The starting design was an 89-residue minibinder whose β-strands lay against a helical stretch of its target, a DUF4878 domain-containing protein from an unclassified Prevotella.

Target sequence (possibly a single domain): MRNILFCAAFGLLAMGCSDKDPRDMAAEAAKAYYDSLMAGGYGFFVDGVYRSDSIPSSYRDQLVVNAKMYVYELKEEHNGVNDIRIVRSSADSVSKVTNVFLMLCFGDSVNEEIVVPMVEKDGKWLMK

Starting binder: MKKVSAFDVDAKEVIEELREVPGENPILIEIDKNGRKYIIFVHYNKEDDRFKIYLFVKNGDDFDLESVESDLDEDEALEALIKIVEEIQ

The predicted pose of the binder on its target:
């Protein structure tokens, strides 16, 4: 039995749904991951990293604790993160990576620029 | 990152490793006991010669911070780590 209608409808919807620049979509995704991290969404952040293979739950647990500790250290050293701003994004057509530049604006008025390499997999933007 | 069971934890070895290795990478000790998962996060600040020890307890997909010991010297860190491991037992 063929399910041609389901495949065709899914393909057409995917092609017809996006007018946005992929670089802007990658930048919004990177900001969303980091906003969620700073708000306590550690699992969401950890799961936002692209991995070619699944990881054991015990390793994922360590990554969640590491993410929490990163945020705790920023609270202690810089009084936390007040804002995250998209500076720019740059797509590399050869590697298929979009590098998103975020500005972390700390509570002590120090700013730090970070680079978040992003890849698109199955319609989702993930950190690399 | 070092995975250690409750019966295999050598607190002196953990403290010595933190002091000996380059950098300030923490050691994470994972203990599974009576259906509970604990992660002990041990950090050494080489500039200050001070340790911090965090005890996390798994709650669903997240970890709750159970305790923090800060500004510990080597002897205090060793004693605190031993006590935490024993209390989990």

All structures were computed, and every effect on binding reflects a prediction model's assessment of the interface rather than a measurement.

The binder's L28, I39, F41, Y54, F56 and F63 formed a largely hydrophobic face that covered the target's V65 and M69 and extended to D61, Q62, K68 and Y72. Binder K37 and K58 formed salt bridges with target D61, although binder E30 brought a like charge close by. Binder K52 and D62 paired with target E76 and K68, respectively. Each mutant was made from and compared with the incumbent, the best design up to that point.

## Mutant 1

K3->E was predicted to leave binding essentially unchanged. On the binder's first strand, lysine had only grazed target S58 and Q62, and glutamate grazed just S58. Such a marginal contact apparently made the charge unimportant, and the swap was not kept.

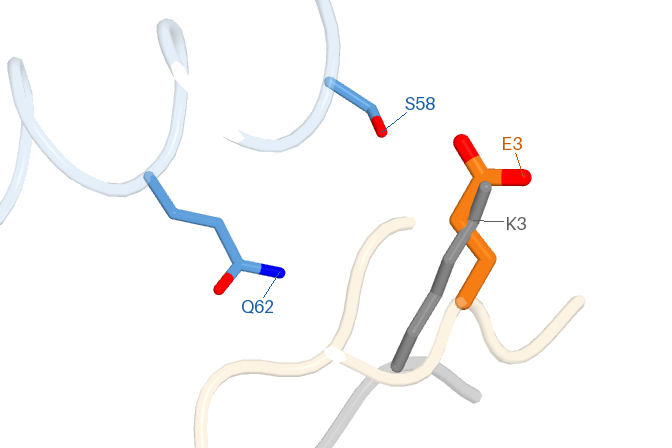
K3->E near target S58 and Q62, with the old side chain gray, the new one orange and target residues blue. Dashes in these pictures mark polar contacts in a single prediction; the text goes by what most predictions agree on, which may be fewer bonds.

## Mutant 2

F41->A was predicted to boost binding greatly. Alanine on strand 3 still touched target M69, while binder V68 gained contact with target Y72 and binder E30 no longer sat close to target D61. Removing the ring probably let the sheet settle more comfortably against the helix. This mutant became the incumbent.

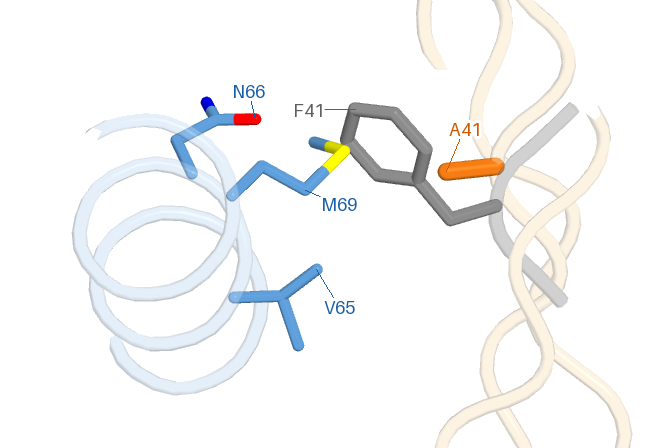
F41->A with target V65, N66 and M69.

## Mutant 3

K37->R + F63->L was predicted to impair binding. Arginine kept the salt bridge to target D61 but lost lysine's packing there. Leucine on strand 5 traded target V65 for V64 and retained the backbone hydrogen bond to K68. Binder D62 also lost its salt bridge to target K68. Either swap could have been responsible, and both were dropped.

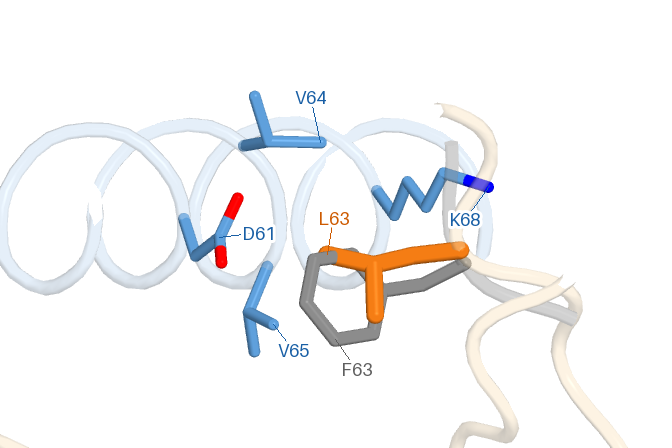
F63->L with target D61, V64, V65 and K68.

## Mutant 4

I39->E + F63->Y was predicted to destabilize the complex severely, and no reliable binding mode emerged. Both original residues had contacted target D61 and V65. Glutamate would put a negative charge beside an aspartate and a nonpolar valine, a plausible cause, although tyrosine's added hydroxyl could not be excluded. The incumbent stood.

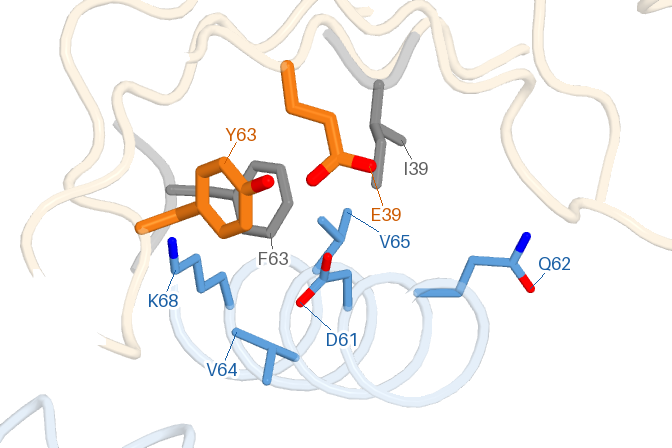
I39->E + F63->Y with target D61, Q62, V64, V65 and K68.

## Mutant 5

The N34->D + A41->Y mutant was predicted to bind far worse. Loop position 34 made no lasting contact in either form. Tyrosine touched target M69, as alanine had, but binder F56 took over from V68 in contacting target Y72, echoing the starting arrangement. Renewed bulk at 41 was the likelier cause, and neither swap was retained.

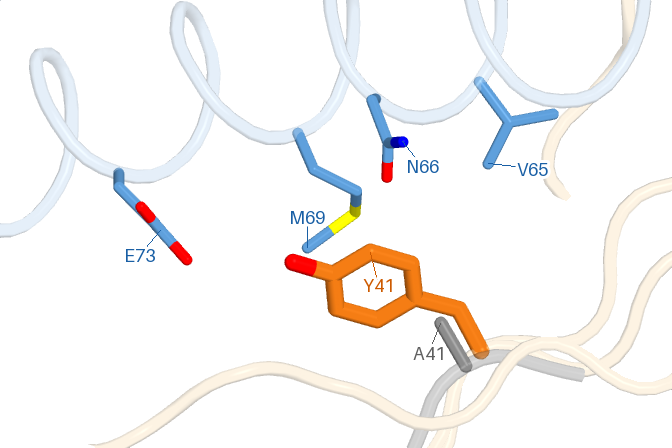
A41->Y with target V65, N66, M69 and E73.

## Mutant 6

F56->Y + L65->A was predicted to diminish binding sharply, leaving the binder without a dependable placement. F56 on strand 4 had rested against target V65, K68 and M69, and L65 on strand 5 against target Y72. Burying a hydroxyl, removing leucine's nonpolar surface, or both may have been costly. The pair was discarded.

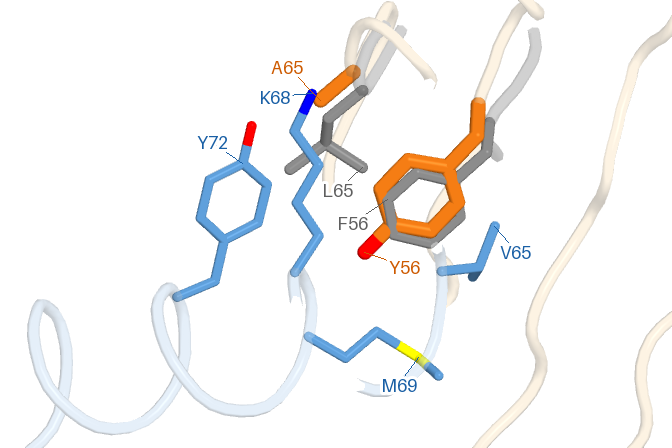
F56->Y + L65->A with target V65, K68, M69 and Y72.

## Mutant 7

L28->H was predicted to improve binding. Histidine on strand 2 preserved leucine's packing against target Q62 and added a hydrogen bond to N66. Binder P26 and K52 also gained contact with target M69 and E73, respectively. A polar ring seemed better suited than leucine to this amide-rich patch, and the swap was carried forward.

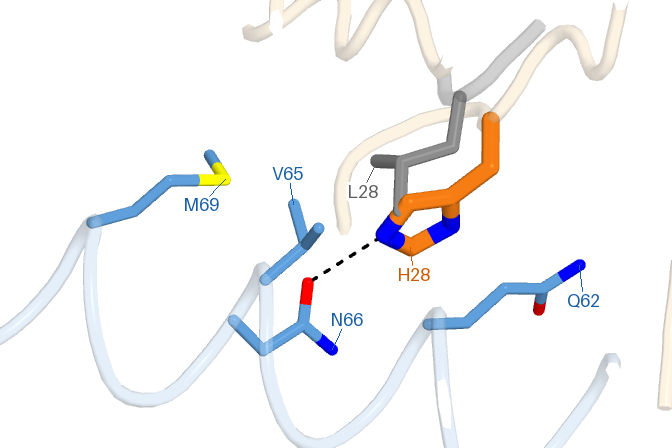
L28->H with target Q62, V65, N66 and M69.

## Mutant 8

K3->T + Y54->W was predicted to stabilize the complex. Threonine hydrogen-bonded to target Q62, where lysine had made no persistent contact, and binder M1 also reached Q62. Tryptophan on strand 4 gave up tyrosine's hydrogen bond to target E73 but spread across M69, Y72 and E73. The contributions could not be separated, and both swaps entered the incumbent.

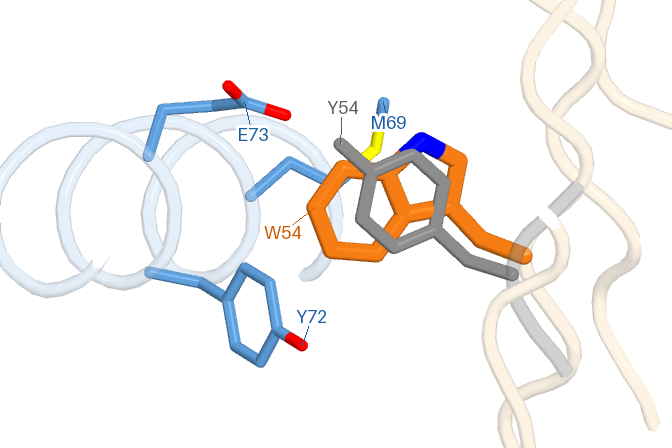
Y54->W with target M69, Y72 and E73.

## Mutant 9

With F56->W + L65->Y, the design was predicted to bind much worse, and its position on the target became uncertain. The larger rings may have crowded the space that phenylalanine and leucine had filled along target V65, K68, M69 and Y72. Neither was kept.

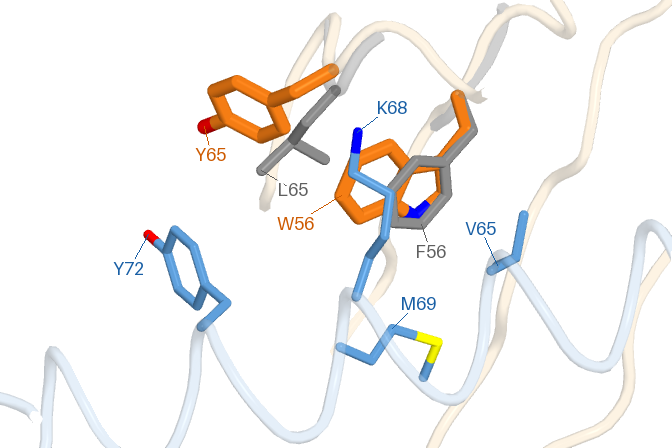
F56->W + L65->Y, laid onto the earlier design's pose, with target V65, K68, M69 and Y72.

## Mutant 10

A41->W was predicted to impair binding greatly. Tryptophan added contact with target V65 and a hydrogen bond to N66, but binder P26, W54 and V68 lost their respective contacts with target M69, E73 and Y72. As with phenylalanine and tyrosine, a large ring here appeared to wedge the surfaces apart. Alanine stayed.

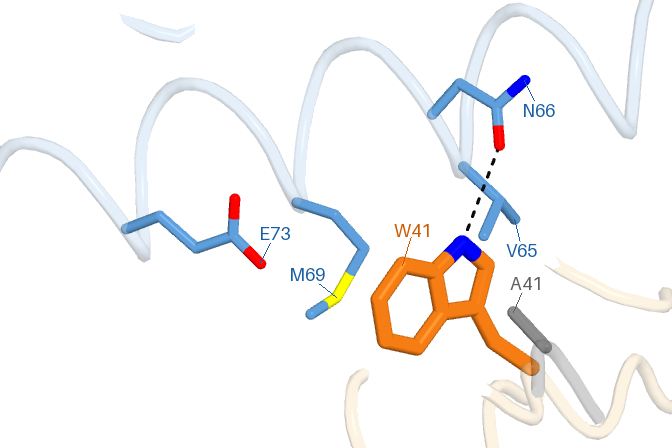
A41->W with target V65, N66, M69 and E73.

## Mutant 11

K58->L had no appreciable predicted effect on binding. Leucine on strand 4 did not engage the target, and the salt bridges from binder positions 58 and 37 to target D61 both disappeared, as did the hydrogen bond from binder T3 to target Q62. These links seemed dispensable, but the incumbent was retained.

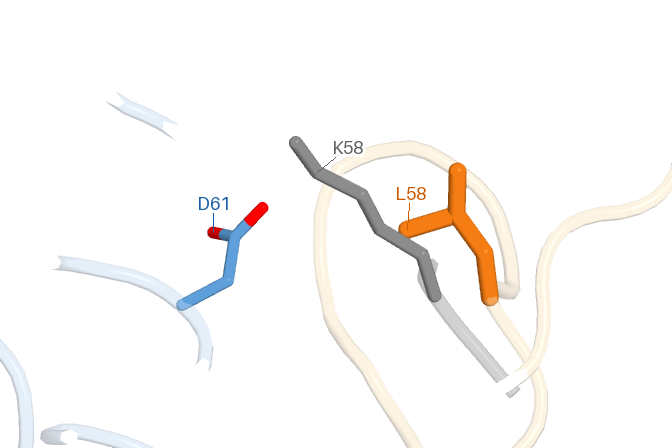
K58->L with target D61.

## Mutant 12

K52->I + W54->L was predicted to destabilize the complex markedly, with no trustworthy docked arrangement. Isoleucine could not reproduce lysine's salt bridge to target E73, and leucine offered less surface than tryptophan for M69, Y72 and E73. Weakening both holds on this end of the helix probably explained the result. Both swaps were rejected.

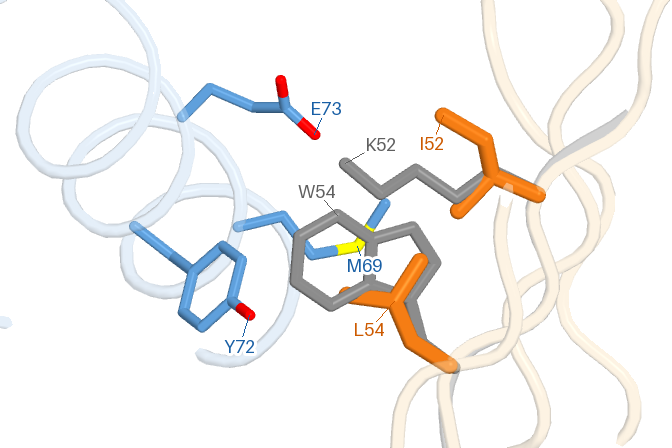
K52->I + W54->L, laid onto the earlier design's pose, with target M69, Y72 and E73.

## Mutant 13

M1->Y + W54->V was predicted to diminish binding substantially. The binder's N-terminal methionine had lain against target Y59, Q62 and L63, whereas tyrosine touched and hydrogen-bonded to N66 instead. Valine reached only target M69, which lost contact with binder P26 and A41. Both ends of the interface were disturbed, so neither swap could be singled out, and neither was kept.

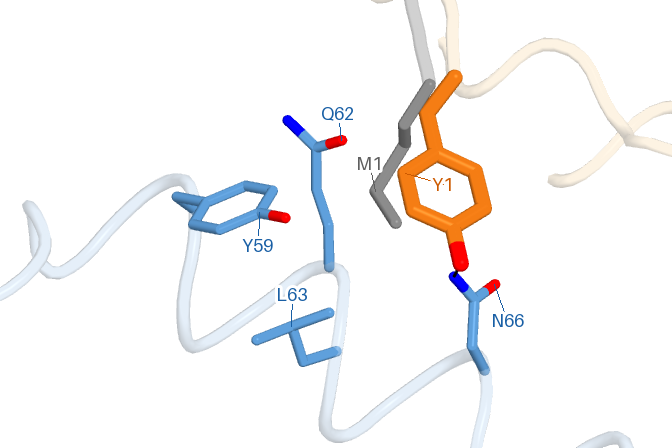
M1->Y with target Y59, Q62, L63 and N66.

## Mutant 14

The F56->L mutant was predicted to bind about as well as the incumbent. Leucine held on to target V65 but not K68 or M69, suggesting that moderate nonpolar bulk over V65 was sufficient. Phenylalanine remained.

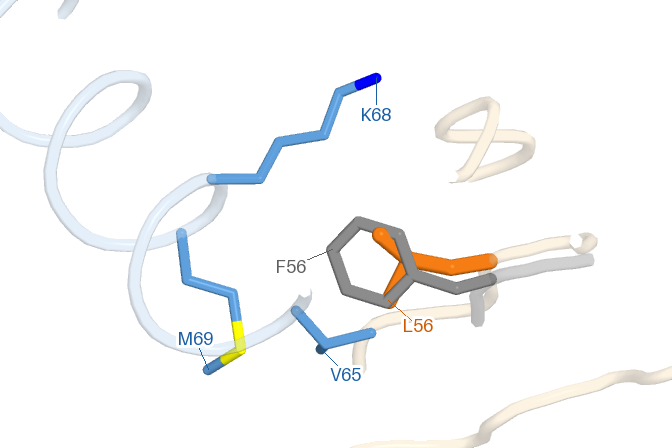
F56->L with target V65, K68 and M69.

## Mutant 15

W54->M was predicted to impair binding severely. Methionine still met target M69 and Y72 but no longer reached E73. This single swap suggested that hydrophobicity alone could not replace a broad, rigid ring, consistent with the paired mutants carrying leucine or valine here. Tryptophan was retained.

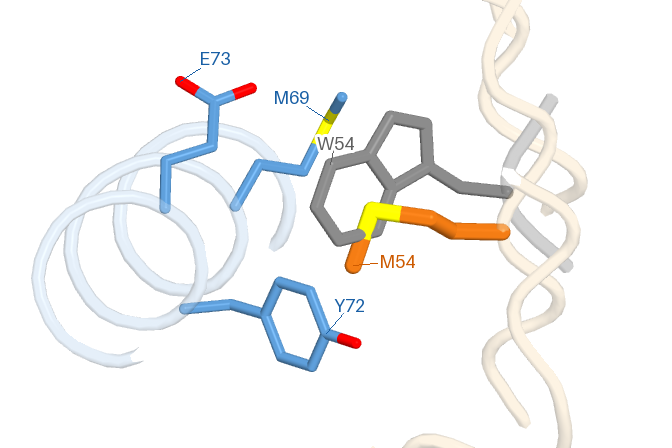
W54->M with target M69, Y72 and E73.

## Mutant 16

E30->L + H43->V was predicted to boost binding. On strand 2, leucine replaced glutamate's hydrogen bond to target Q62 with packing, and Q62 gained a hydrogen bond from binder H28 and contact with I39. Valine on strand 3 brushed target M69, which histidine had not engaged. Binder K37 and K58 lost their salt bridges to target D61. A closer fit around Q62 may have helped, although neither swap was tested alone. Both were carried forward.

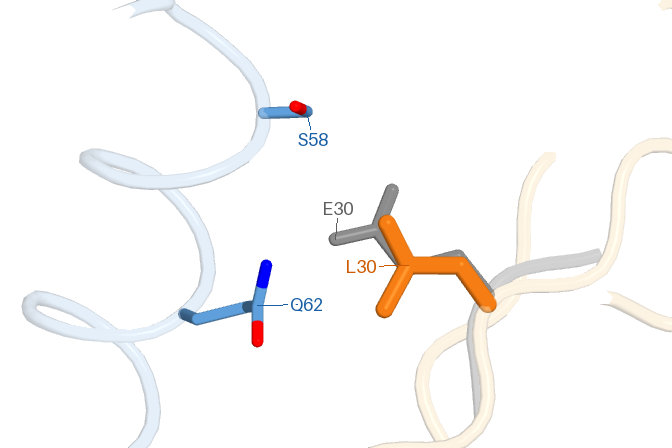
E30->L with target S58 and Q62.

## Mutant 17

H28->Q + I39->V was predicted to diminish binding greatly. Glutamine still hydrogen-bonded to target N66 and Q62, the latter through its backbone, and also touched V65. The shorter valine kept V65 but lost D61 and Q62, and binder V68 left target Y72. Poorer shape matching may have outweighed a restored salt bridge between binder K58 and target D61, but the contacts did not identify a single cause. The incumbent stood.

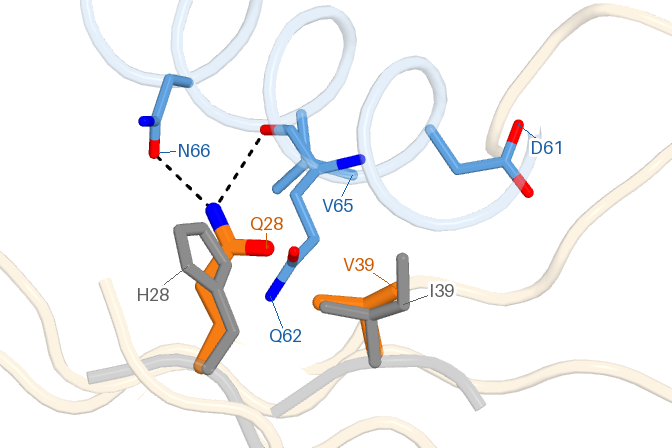
H28->Q + I39->V with target D61, Q62, V65 and N66.

## Mutant 18

For P26->S, predicted binding was largely unaltered. The loop proline had only skimmed target N66 and M69, so serine's lack of contact apparently cost little. The swap was not adopted.

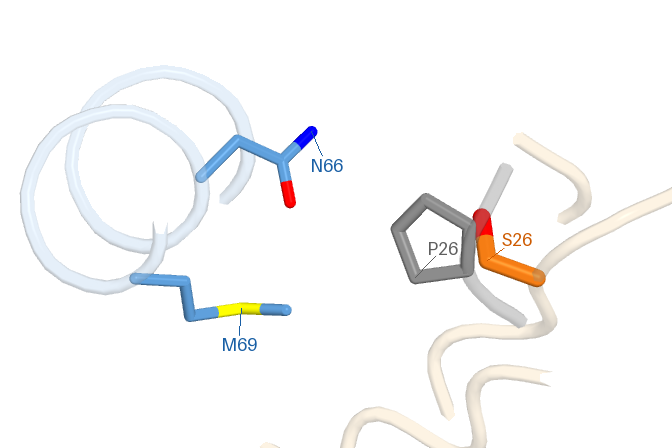
P26->S with target N66 and M69.

## Mutant 19

K52->R was predicted to neither improve nor impair binding noticeably. Arginine on strand 4 kept the salt bridge to target E73 and added one to E76. Extra charge pairing at this edge seemed to offer little, and lysine stayed.

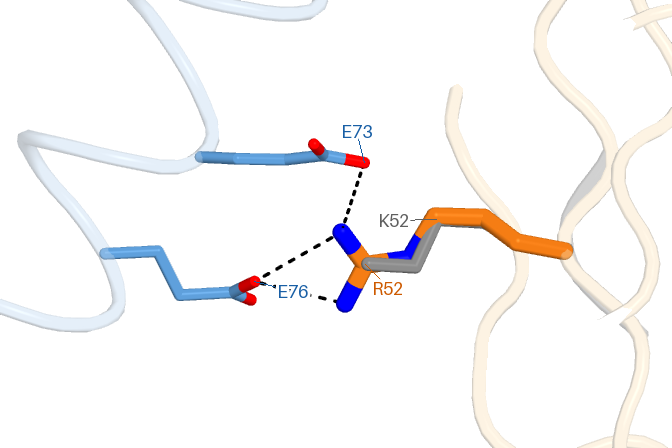
K52->R with target E73 and E76.

## Final design and target preferences

The best design was mutant 16, which carried K3->T + L28->H + E30->L + F41->A + H43->V + Y54->W. It had a confidently modelled interface and was predicted to bind far better than the starting design.

Final binder: MKTVSAFDVDAKEVIEELREVPGENPIHILIDKNGRKYIIAVVYNKEDDRFKIWLFVKNGDDFDLESVESDLDEDEALEALIKIVEEIQ

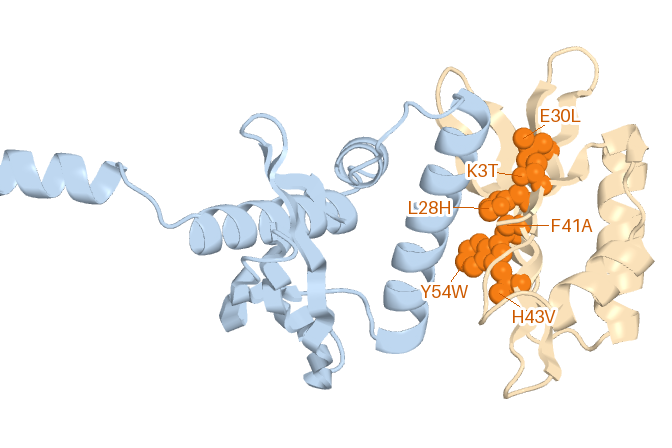
The final complex, with the target pale blue, the binder pale orange and side chains that differ from the start shown as orange spheres.

The predictions favored a close-fitting, mostly nonpolar sheet over the target's V65, M69 and Y72. The clearest preferences were for a small residue at binder position 41, opposite M69, and a broad aromatic at 54, spanning M69, Y72 and E73. Position 56 accepted phenylalanine or leucine. Binder I39, F63 and L65 appeared worth preserving, although they were only changed in pairs.

Around target Q62 and N66, the favored design combined hydrogen bonding from binder H28 and T3 with packing from M1 and L30. Lysine or arginine at binder position 52 suited target E73, whereas salt bridges to target D61 seemed optional. The predictions argued against aromatic rings at binder position 41 and non-aromatic replacements at 54, and more tentatively against negative charge at 39 or larger side chains at 56 and 65. Added contacts did not help when they displaced the surrounding fit.